# Side-chain edits in a minibinder against HxsD

The target was the His-Xaa-Ser system protein HxsD from Burkholderiales.

Target sequence: MTTTVRPLLSGNIRKGSMPEIRFDSTLYSADTIKRALYRMSDRLSADIQTGDGCFICTLHFLPGKSPESIAYDVANFRKEVLDQDLREKIRTETESVRNLILAHAFSKTGLIADEQVSAH

Starting binder sequence: MSEEERIAIIRAVLLKLFMKMYGKYAKDSRYRKIVIDVFLDFLEEVKDELERFLDPDTLEEFEKLVEEIKKAYEKDDREFDELMKEFEEELER

Predicted structure:
């Protein structure tokens, strides 16, 4: 085992083995990982367990895939998790703006009338 | 406020949101696609939720903004960067 900088993140795959990929549960949500797995479902599947402050993903591949193809899919899975995490963060930034747009879109239907009555 | 003023405010709010997301992530072209995808989904969700309540001019503004972004993105990175500069200049007024 090398310095563990990336011992479980990518090329630790043996023929017939099931690679284990860990994600810090304070940095990623289970839903993010599930969405990434859904997007990769034609190439791999996984079991997700929690432990040690992480989501622990054990990846399964079809028999007979080359080690190179497996390494490629593992790398793509990691990239897909990052992609889904970013999408969720960006989506969260739209929440308050949705409320602001609602307020402006409906301003002539109610808000002005209430303020005019109250001002007296 | 006038209808014209409300539409301008909504456009400015949408552009500010988009430019914030773009400025935060646009250095990587992969992240640019994600920002655009999420923002366009957001625009369609807002339009669908409010379709019964928004006047036609406001709905048209959502559609115009969607089309501007898609058009620039489909062409190339340079044309997209030019659109972002135009948005930034619009917001400075």
């Amino acid at each position: 085992m090398t310095t563990t900088v990336r011992p479980l993140l990518s090329g630790n795959i043996r023929k017939g083995s099931m690679p284990e990929i860990r994600f810090d549960s304070t940095l990623y949500s289970a839903d993010t990982i599930k969405r990434a797995l859904y997007r990769m479902s034609d190439r791999l599947s996984a079991d997700i367990q929690t432990g040690d402050g992480c989501f622990i993903c054990t990846l399964h591949f079809l028999p007979g895939k080359s080690p190179e193809s497996i390494a490629y899919d593992v790398a793509n899975f990691r990239k897909e998790v990052l992609d889904q995490d970013l999408r969720e963060k960006i989506r969260t930034e739209t929440e308050s703006v949705r409320n602001l747009i609602l307020a402006h879109a409906f301003s002539k239907t109610g808000l002005i009338a209430d303020e005019q009555v109250s001002a007296h | 406020m006038s209808e014209e003023e409300r539409i301008a405010i909504i456009r400015a709010v949408l552009l500010k949101l988009f430019m914030k997301m773009y400025g935060k992530y646009a250095k990587d072209s992969r992240y640019r696609k994600i920002v655009i995808d999420v923002f366009l989904d957001f625009l369609e969700e807002v339009k669908d939720e409010l379709e019964r309540f928004l006047d036609p001019d406001t709905l048209e503004e959502f559609e115009k903004l969607v089309e501007e972004i898609k058009k620039a993105y489909e062409k190339d990175d340079r044309e997209f960067d030019e659109l972002m500069k135009e948005f930034e200049e619009e917001l400075e007024r």

All structures and binding effects were predicted by computation, and none was measured experimentally.

## The N-terminus and the hydrophobic face

The first design introduced Met1Phe/Leu54Val into the starting binder, the initial working design. Both positions lay in loops, Met1 grazing target Ile112 and Leu54 resting against target Ala105. By the model's reckoning, the variant was a weaker binder. Phe1 reached target Gly110, but Val54 disengaged, and contacts with target Lys108 and Leu100 disappeared elsewhere, possibly outweighing that gain.

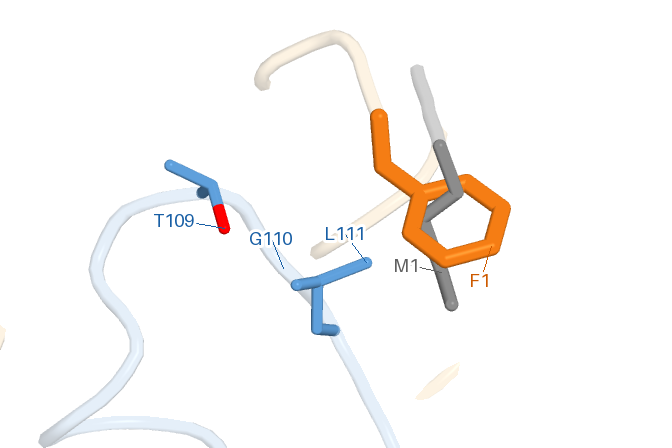
Met1Phe, with the old side chain gray, the new one orange, and target Thr109, Gly110 and Leu111 blue. Each close-up shows one of several predicted models, with close polar atoms joined by dashes; only those that persist from model to model count as bonds in the text.

Ile34Lys/Phe53Val altered binder helix 2, where Ile34 lay against target Asp83, Leu86 and Arg87, and Phe53 against target Phe106. Predicted binding suffered severely. The binder could not be placed reliably, although a positive charge beside target Arg87 and the loss of aromatic packing were plausible causes.

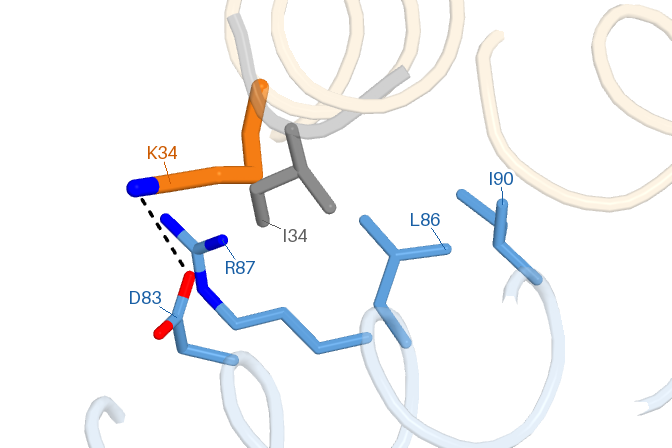
Ile34Lys beside target Asp83, Leu86, Arg87 and Ile90.

Tyr25Val/Phe62Lys replaced a helix 1 tyrosine covering target Leu86 and Ile90 and a helix 3 phenylalanine brushing target Ile101. Relative to the working design, this made a far poorer predicted binder. Its placement was uncertain. Valine may have been too short to cover the patch, and lysine may have disturbed the binder's own packing.

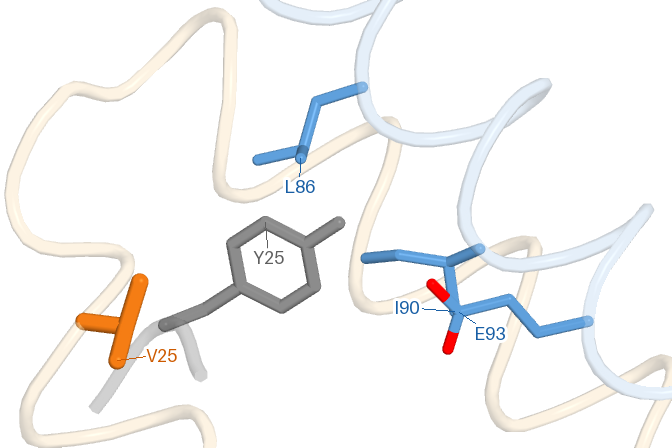
Tyr25Val superimposed on the earlier pose, with target Leu86, Ile90 and Glu93.

Val13Met/Met21Phe/Phe42Asp changed residues that touched, respectively, target Leu100, target Ile90, and target Thr94, Val97 and Arg98. The model rated the variant a much weaker binder. No dependable complex emerged. Burying aspartate in place of an aromatic ring was probably costly, but its effect was not isolated.

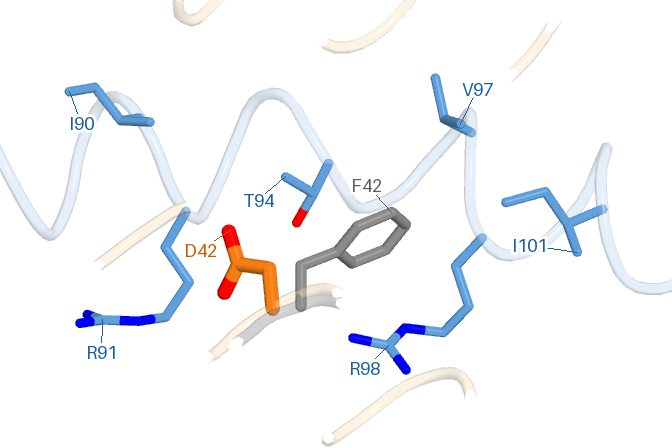
Phe42Asp superimposed on the earlier pose, with target Ile90, Arg91, Thr94, Val97, Arg98 and Ile101.

Arg6Val/Val13Ile edited binder helix 1, where Arg6 pressed against the similarly charged target Lys108 and Val13 met target Leu100. Predicted binding improved, and this became the working design. Val6 still touched target Lys108, while Ile13 spanned target Leu100, Ile101 and His104. Relief of charge repulsion, fuller hydrophobic packing, or both could account for the gain.

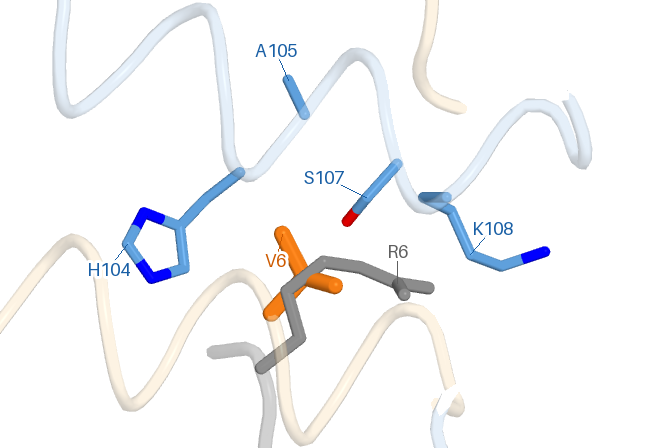
Arg6Val beside target His104, Ala105, Ser107 and Lys108.

Met1Arg/Ile9Ala replaced a terminal residue skimming target Lys108 and Gln116 and a helix 1 residue leaning on target His104. Relative to the working design, the result was a roughly equivalent predicted binder and was not retained. Arg1 only grazed target Lys108, as Ala9 did target His104, suggesting that close packing from position 9 was dispensable.

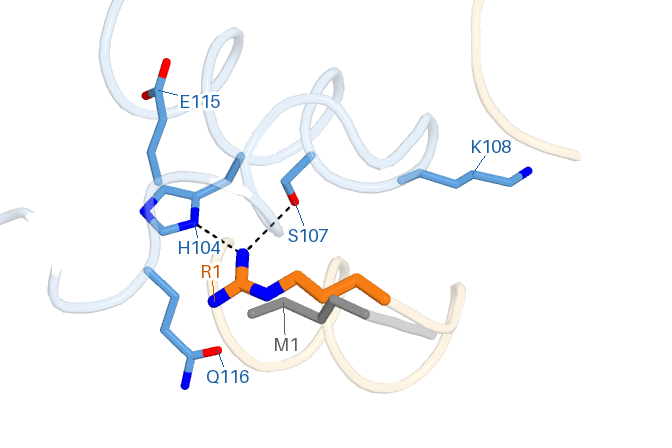
Met1Arg beside target His104, Ser107, Lys108, Glu115 and Gln116.

## The salt bridges and neighboring packing

Ile10Leu/Glu49Pro/Phe53His spanned binder helices 1 and 2. Ile10 had touched target Ile101, Glu49 had paired with target Arg98 and contacted Leu102, and Phe53 had met target Phe106. By the model's reckoning, the variant bound more weakly. Leu10 lost steady contact, Pro49 kept only target Leu102, and His53 touched target Phe106 and Leu111. The missing salt bridge and proline's tendency to disrupt helices may both have contributed.

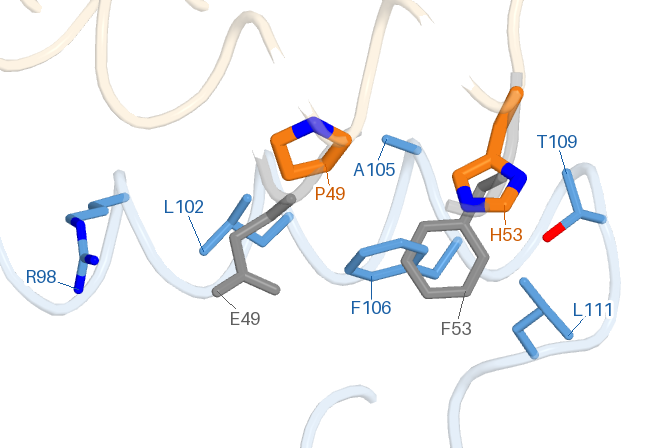
Phe53His and Glu49Pro with target Arg98, Leu102, Ala105, Phe106, Thr109 and Leu111.

Lys24Val/Leu50Gln replaced a helix 1 lysine paired with target Glu93 and a helix 2 leucine lightly touching target Ile101, Leu102 and Ala105. Computed binding suffered greatly. Val24 disengaged, Gln50 settled against target Ile101 and Leu102, and the binder shifted, rearranging the hydrophobic contacts of helix 1. Losing the salt bridge or bringing a polar amide onto nonpolar surface may have driven the shift.

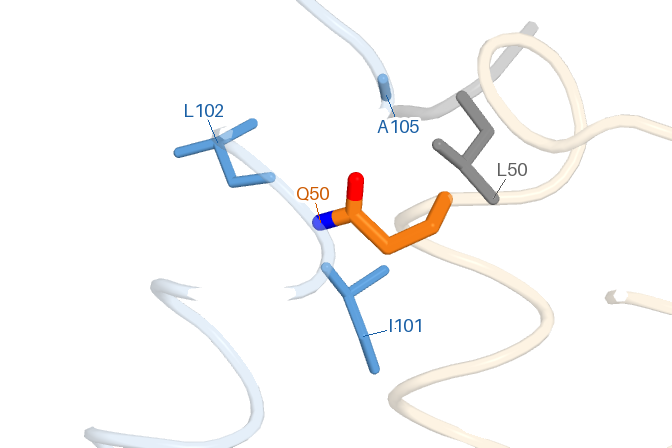
Leu50Gln beside target Ile101, Leu102 and Ala105.

Leu17Ile/Tyr31Leu changed a helix 1 contact with target Thr94 and Val97 and a helix 2 contact with target Leu86. The edits made an approximately equivalent binder in the prediction and were set aside. Ile17 kept only target Val97, and Leu31 skimmed target Leu86. A new salt bridge from binder Arg30 to target Asp83 may have offset the thinner packing.

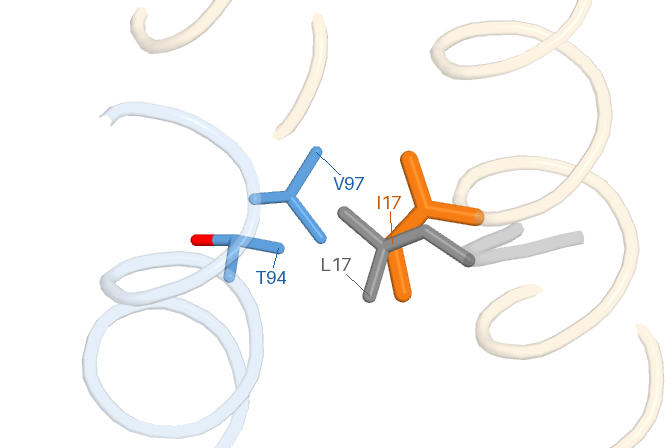
Leu17Ile beside target Thr94 and Val97.

In Met1Pro/Asp28Thr/Asp37Glu, the original Met1 had grazed target Lys108 and Gln116, loop residue Asp28 had no lasting target partner, and Asp37 in helix 2 had paired with target Arg87. The model judged the variant a stronger binder, and it became the working design. Pro1 rested on target Lys108, Thr28 stayed free, Glu37 kept the salt bridge, and binder Arg30 paired with target Asp83. A stiffer terminus or glutamate's longer reach might have helped, but neither was tested alone.

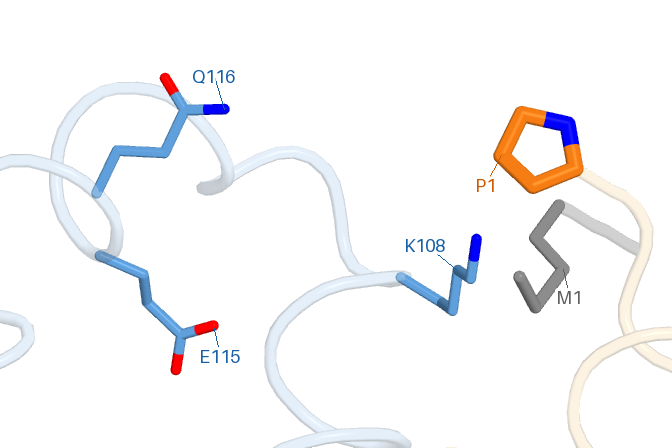
Met1Pro beside target Lys108, Glu115 and Gln116.

Pro1Ala/Ile10Arg/Phe42Leu altered residues touching, respectively, target Lys108, target Ile101, and target Thr94 and Arg98. Modelled binding suffered sharply. Ala1 disengaged, Arg10 hydrogen-bonded to the backbone of target His104, and Leu42 retained only target Arg98. The new polar contact apparently could not make up for lost hydrophobic packing.

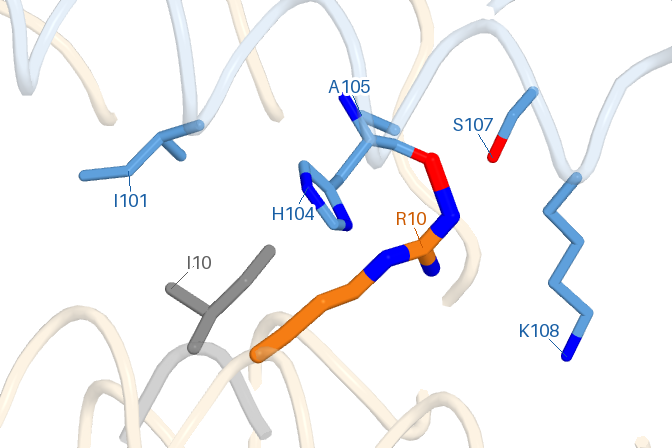
Ile10Arg beside target Ile101, His104, Ala105, Ser107 and Lys108.

Arg30Tyr/Leu50Tyr replaced the helix 2 partner of target Asp83 and the leucine bordering target Ile101, Leu102 and Ala105. Relative to the working design, this made a poorer predicted binder. Tyr30 touched target Lys79 and hydrogen-bonded to Asp83, while Tyr50 met target Arg98 and Leu102. Binder Ile10 and Ile13 both left target Ile101, which, along with the lost salt bridge, may explain the decline.

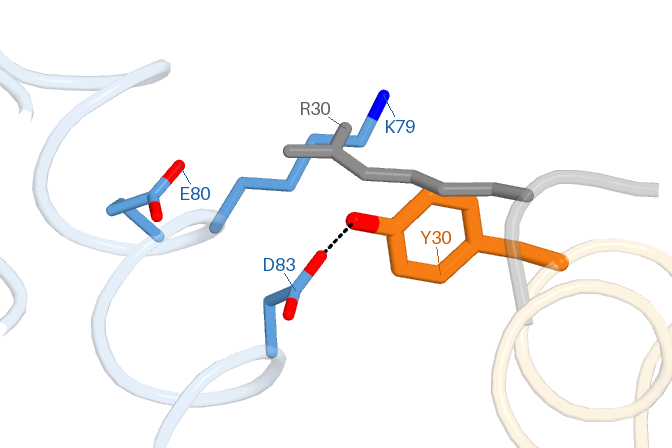
Arg30Tyr beside target Lys79, Glu80 and Asp83.

## The central helical contacts and their margins

Leu17Met/Met21Leu exchanged residues on successive turns of binder helix 1. Leu17 had contacted target Thr94 and Val97, and Met21 target Ile90 and Thr94. By the model's reckoning, the variant bound more strongly, and it became the working design. Met17 added target Glu93 to that position's partners, while Leu21 met target Ile90 and Glu93. With composition unchanged, better shape complementarity was the likely reason.

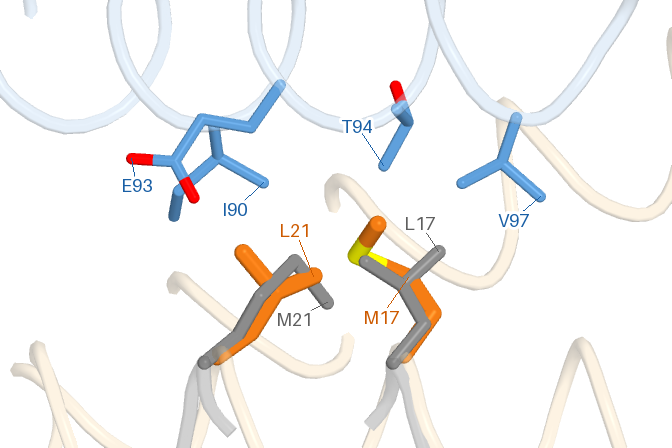
Leu17Met and Met21Leu with target Ile90, Glu93, Thr94 and Val97.

Ile9Val/Asp55Ser/Thr58Val shortened the residue against target His104 and changed loop and helix 3 positions that lacked persistent target contacts. Predicted binding was essentially unaffected, and the edits were not kept. Val9 still reached target His104, while Ser55 and Val58 remained unengaged, consistent with a largely unchanged interface.

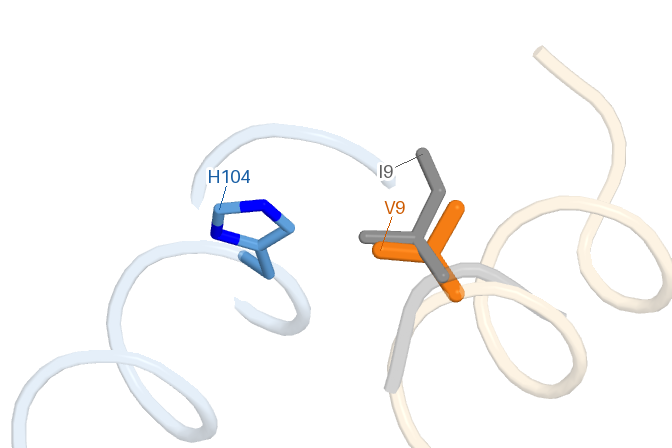
Ile9Val beside target His104.

Tyr25Val/Glu49Lys/Leu50Val edited binder helices 1 and 2. Tyr25 had covered target Leu86, Lys89, Ile90 and Glu93, hydrogen-bonding to the last. Glu49 had engaged target Arg98 and Leu102, and Leu50 had skirted target Ile101, Leu102 and Ala105. Relative to the working design, the result was a far poorer computed binder. No trustworthy arrangement was found. Removing the tyrosine ring and reversing the charge facing target Arg98 were both plausible liabilities.

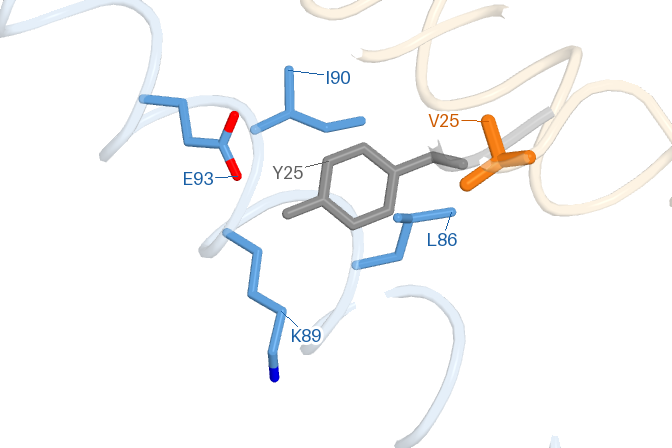
Tyr25Val superimposed on the earlier pose, with target Leu86, Lys89, Ile90 and Glu93.

Pro1Met/Met17Leu restored starting residues where Pro1 now only brushed target Lys108 and Met17 touched target Glu93, Thr94 and Val97. The model found the variant about as good a binder as the working design, which was retained. Met1 lay against target Lys108, and Leu17 kept target Thr94 and Val97. This hinted that Leu21 mattered more than Met17 in the earlier exchange, although the terminal edit clouded the comparison.

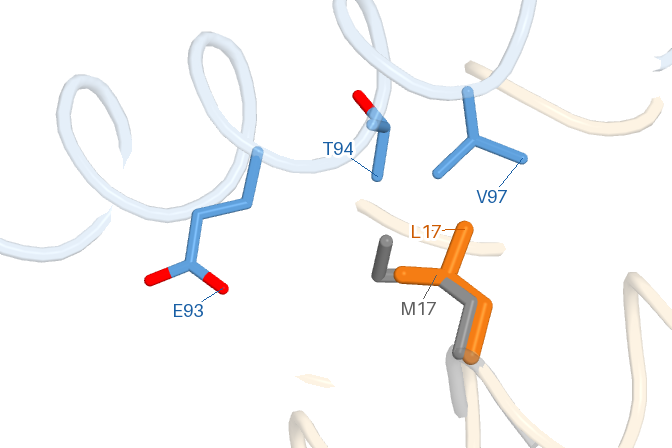
Met17Leu beside target Glu93, Thr94 and Val97.

Pro1Gly/Phe53Met replaced the proline near target Lys108 and the ring against target Ala105 and Phe106. Computed binding hardly changed, and the edits were not carried forward. Gly1 made no stable contact, whereas Met53 preserved the ring's partners, suggesting that a long nonpolar side chain could serve in its place.

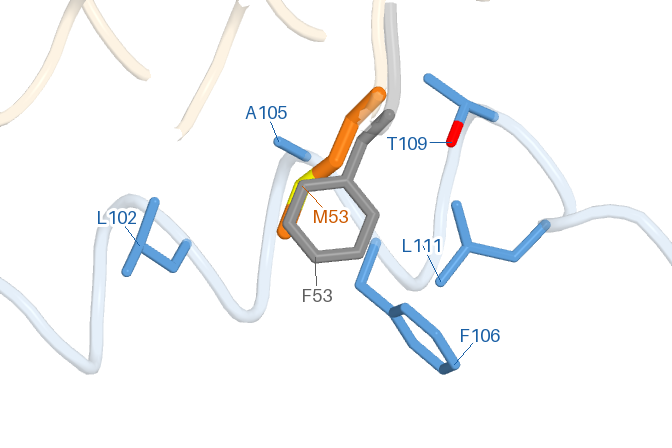
Phe53Met beside target Leu102, Ala105, Phe106, Thr109 and Leu111.

Leu14Tyr/Phe42Trp enlarged a helix 1 residue against target Ile101 and a helix 2 residue against target Thr94 and Arg98. Relative to the working design, this made a much poorer predicted binder. Trp42 hydrogen-bonded to target Thr94 and also touched Val97, Arg98 and Ile101. However, Tyr14 scarcely reached target Ile101, and binder Leu21 lost target Ile90 and Glu93. The added bulk may have wedged neighboring surfaces apart.

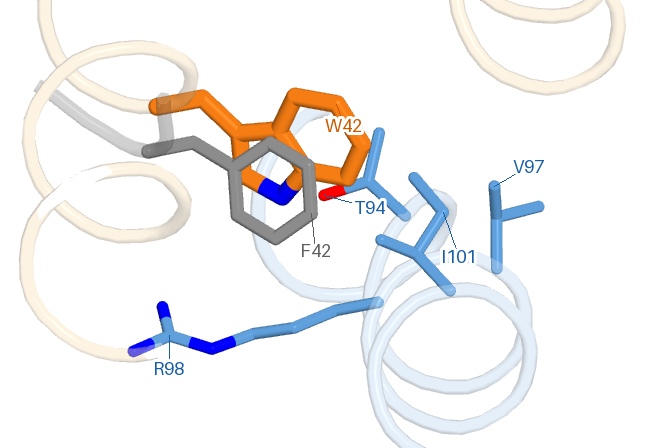
Phe42Trp beside target Thr94, Val97, Arg98 and Ile101.

## The whole interface

The best design carried Met1Pro/Arg6Val/Val13Ile/Leu17Met/Met21Leu/Asp28Thr/Asp37Glu. It was predicted to bind far better than the starting binder, with moderate confidence in the modelled interface.

Final binder sequence: PSEEEVIAIIRAILLKMFMKLYGKYAKTSRYRKIVIEVFLDFLEEVKDELERFLDPDTLEEFEKLVEEIKKAYEKDDREFDELMKEFEEELER

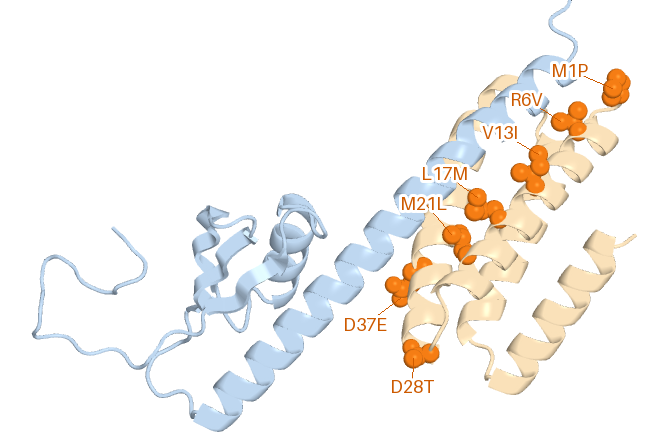
The final complex, with the target pale blue, the binder pale orange, and side chains differing from the start as orange spheres.

The predictions favored aliphatic side chains or methionine at binder positions 10, 13, 14, 17 and 21, covering the target helix from Ile90 to Ile101. Binder Tyr25, Ile34, Val38 and Phe42 extended this face, with phenylalanine or methionine at position 53 against target Phe106. Complementary charges bordered it: binder Lys24, Arg30 and Glu37 faced target Glu93, Asp83 and Arg87, respectively, and binder Glu45 and Glu49 faced target Arg98. Uncharged valine at binder position 6 appeared to suit target Lys108, while positions 1, 9 and 17 tolerated some variation.

Because edits were always combined, individual preferences remained inferences. Within that limit, the predictions favored keeping the salt bridges and Leu50, and avoiding new charges in the hydrophobic face, proline within helix 2, valine in place of Tyr25, and either smaller or larger replacements for Phe42.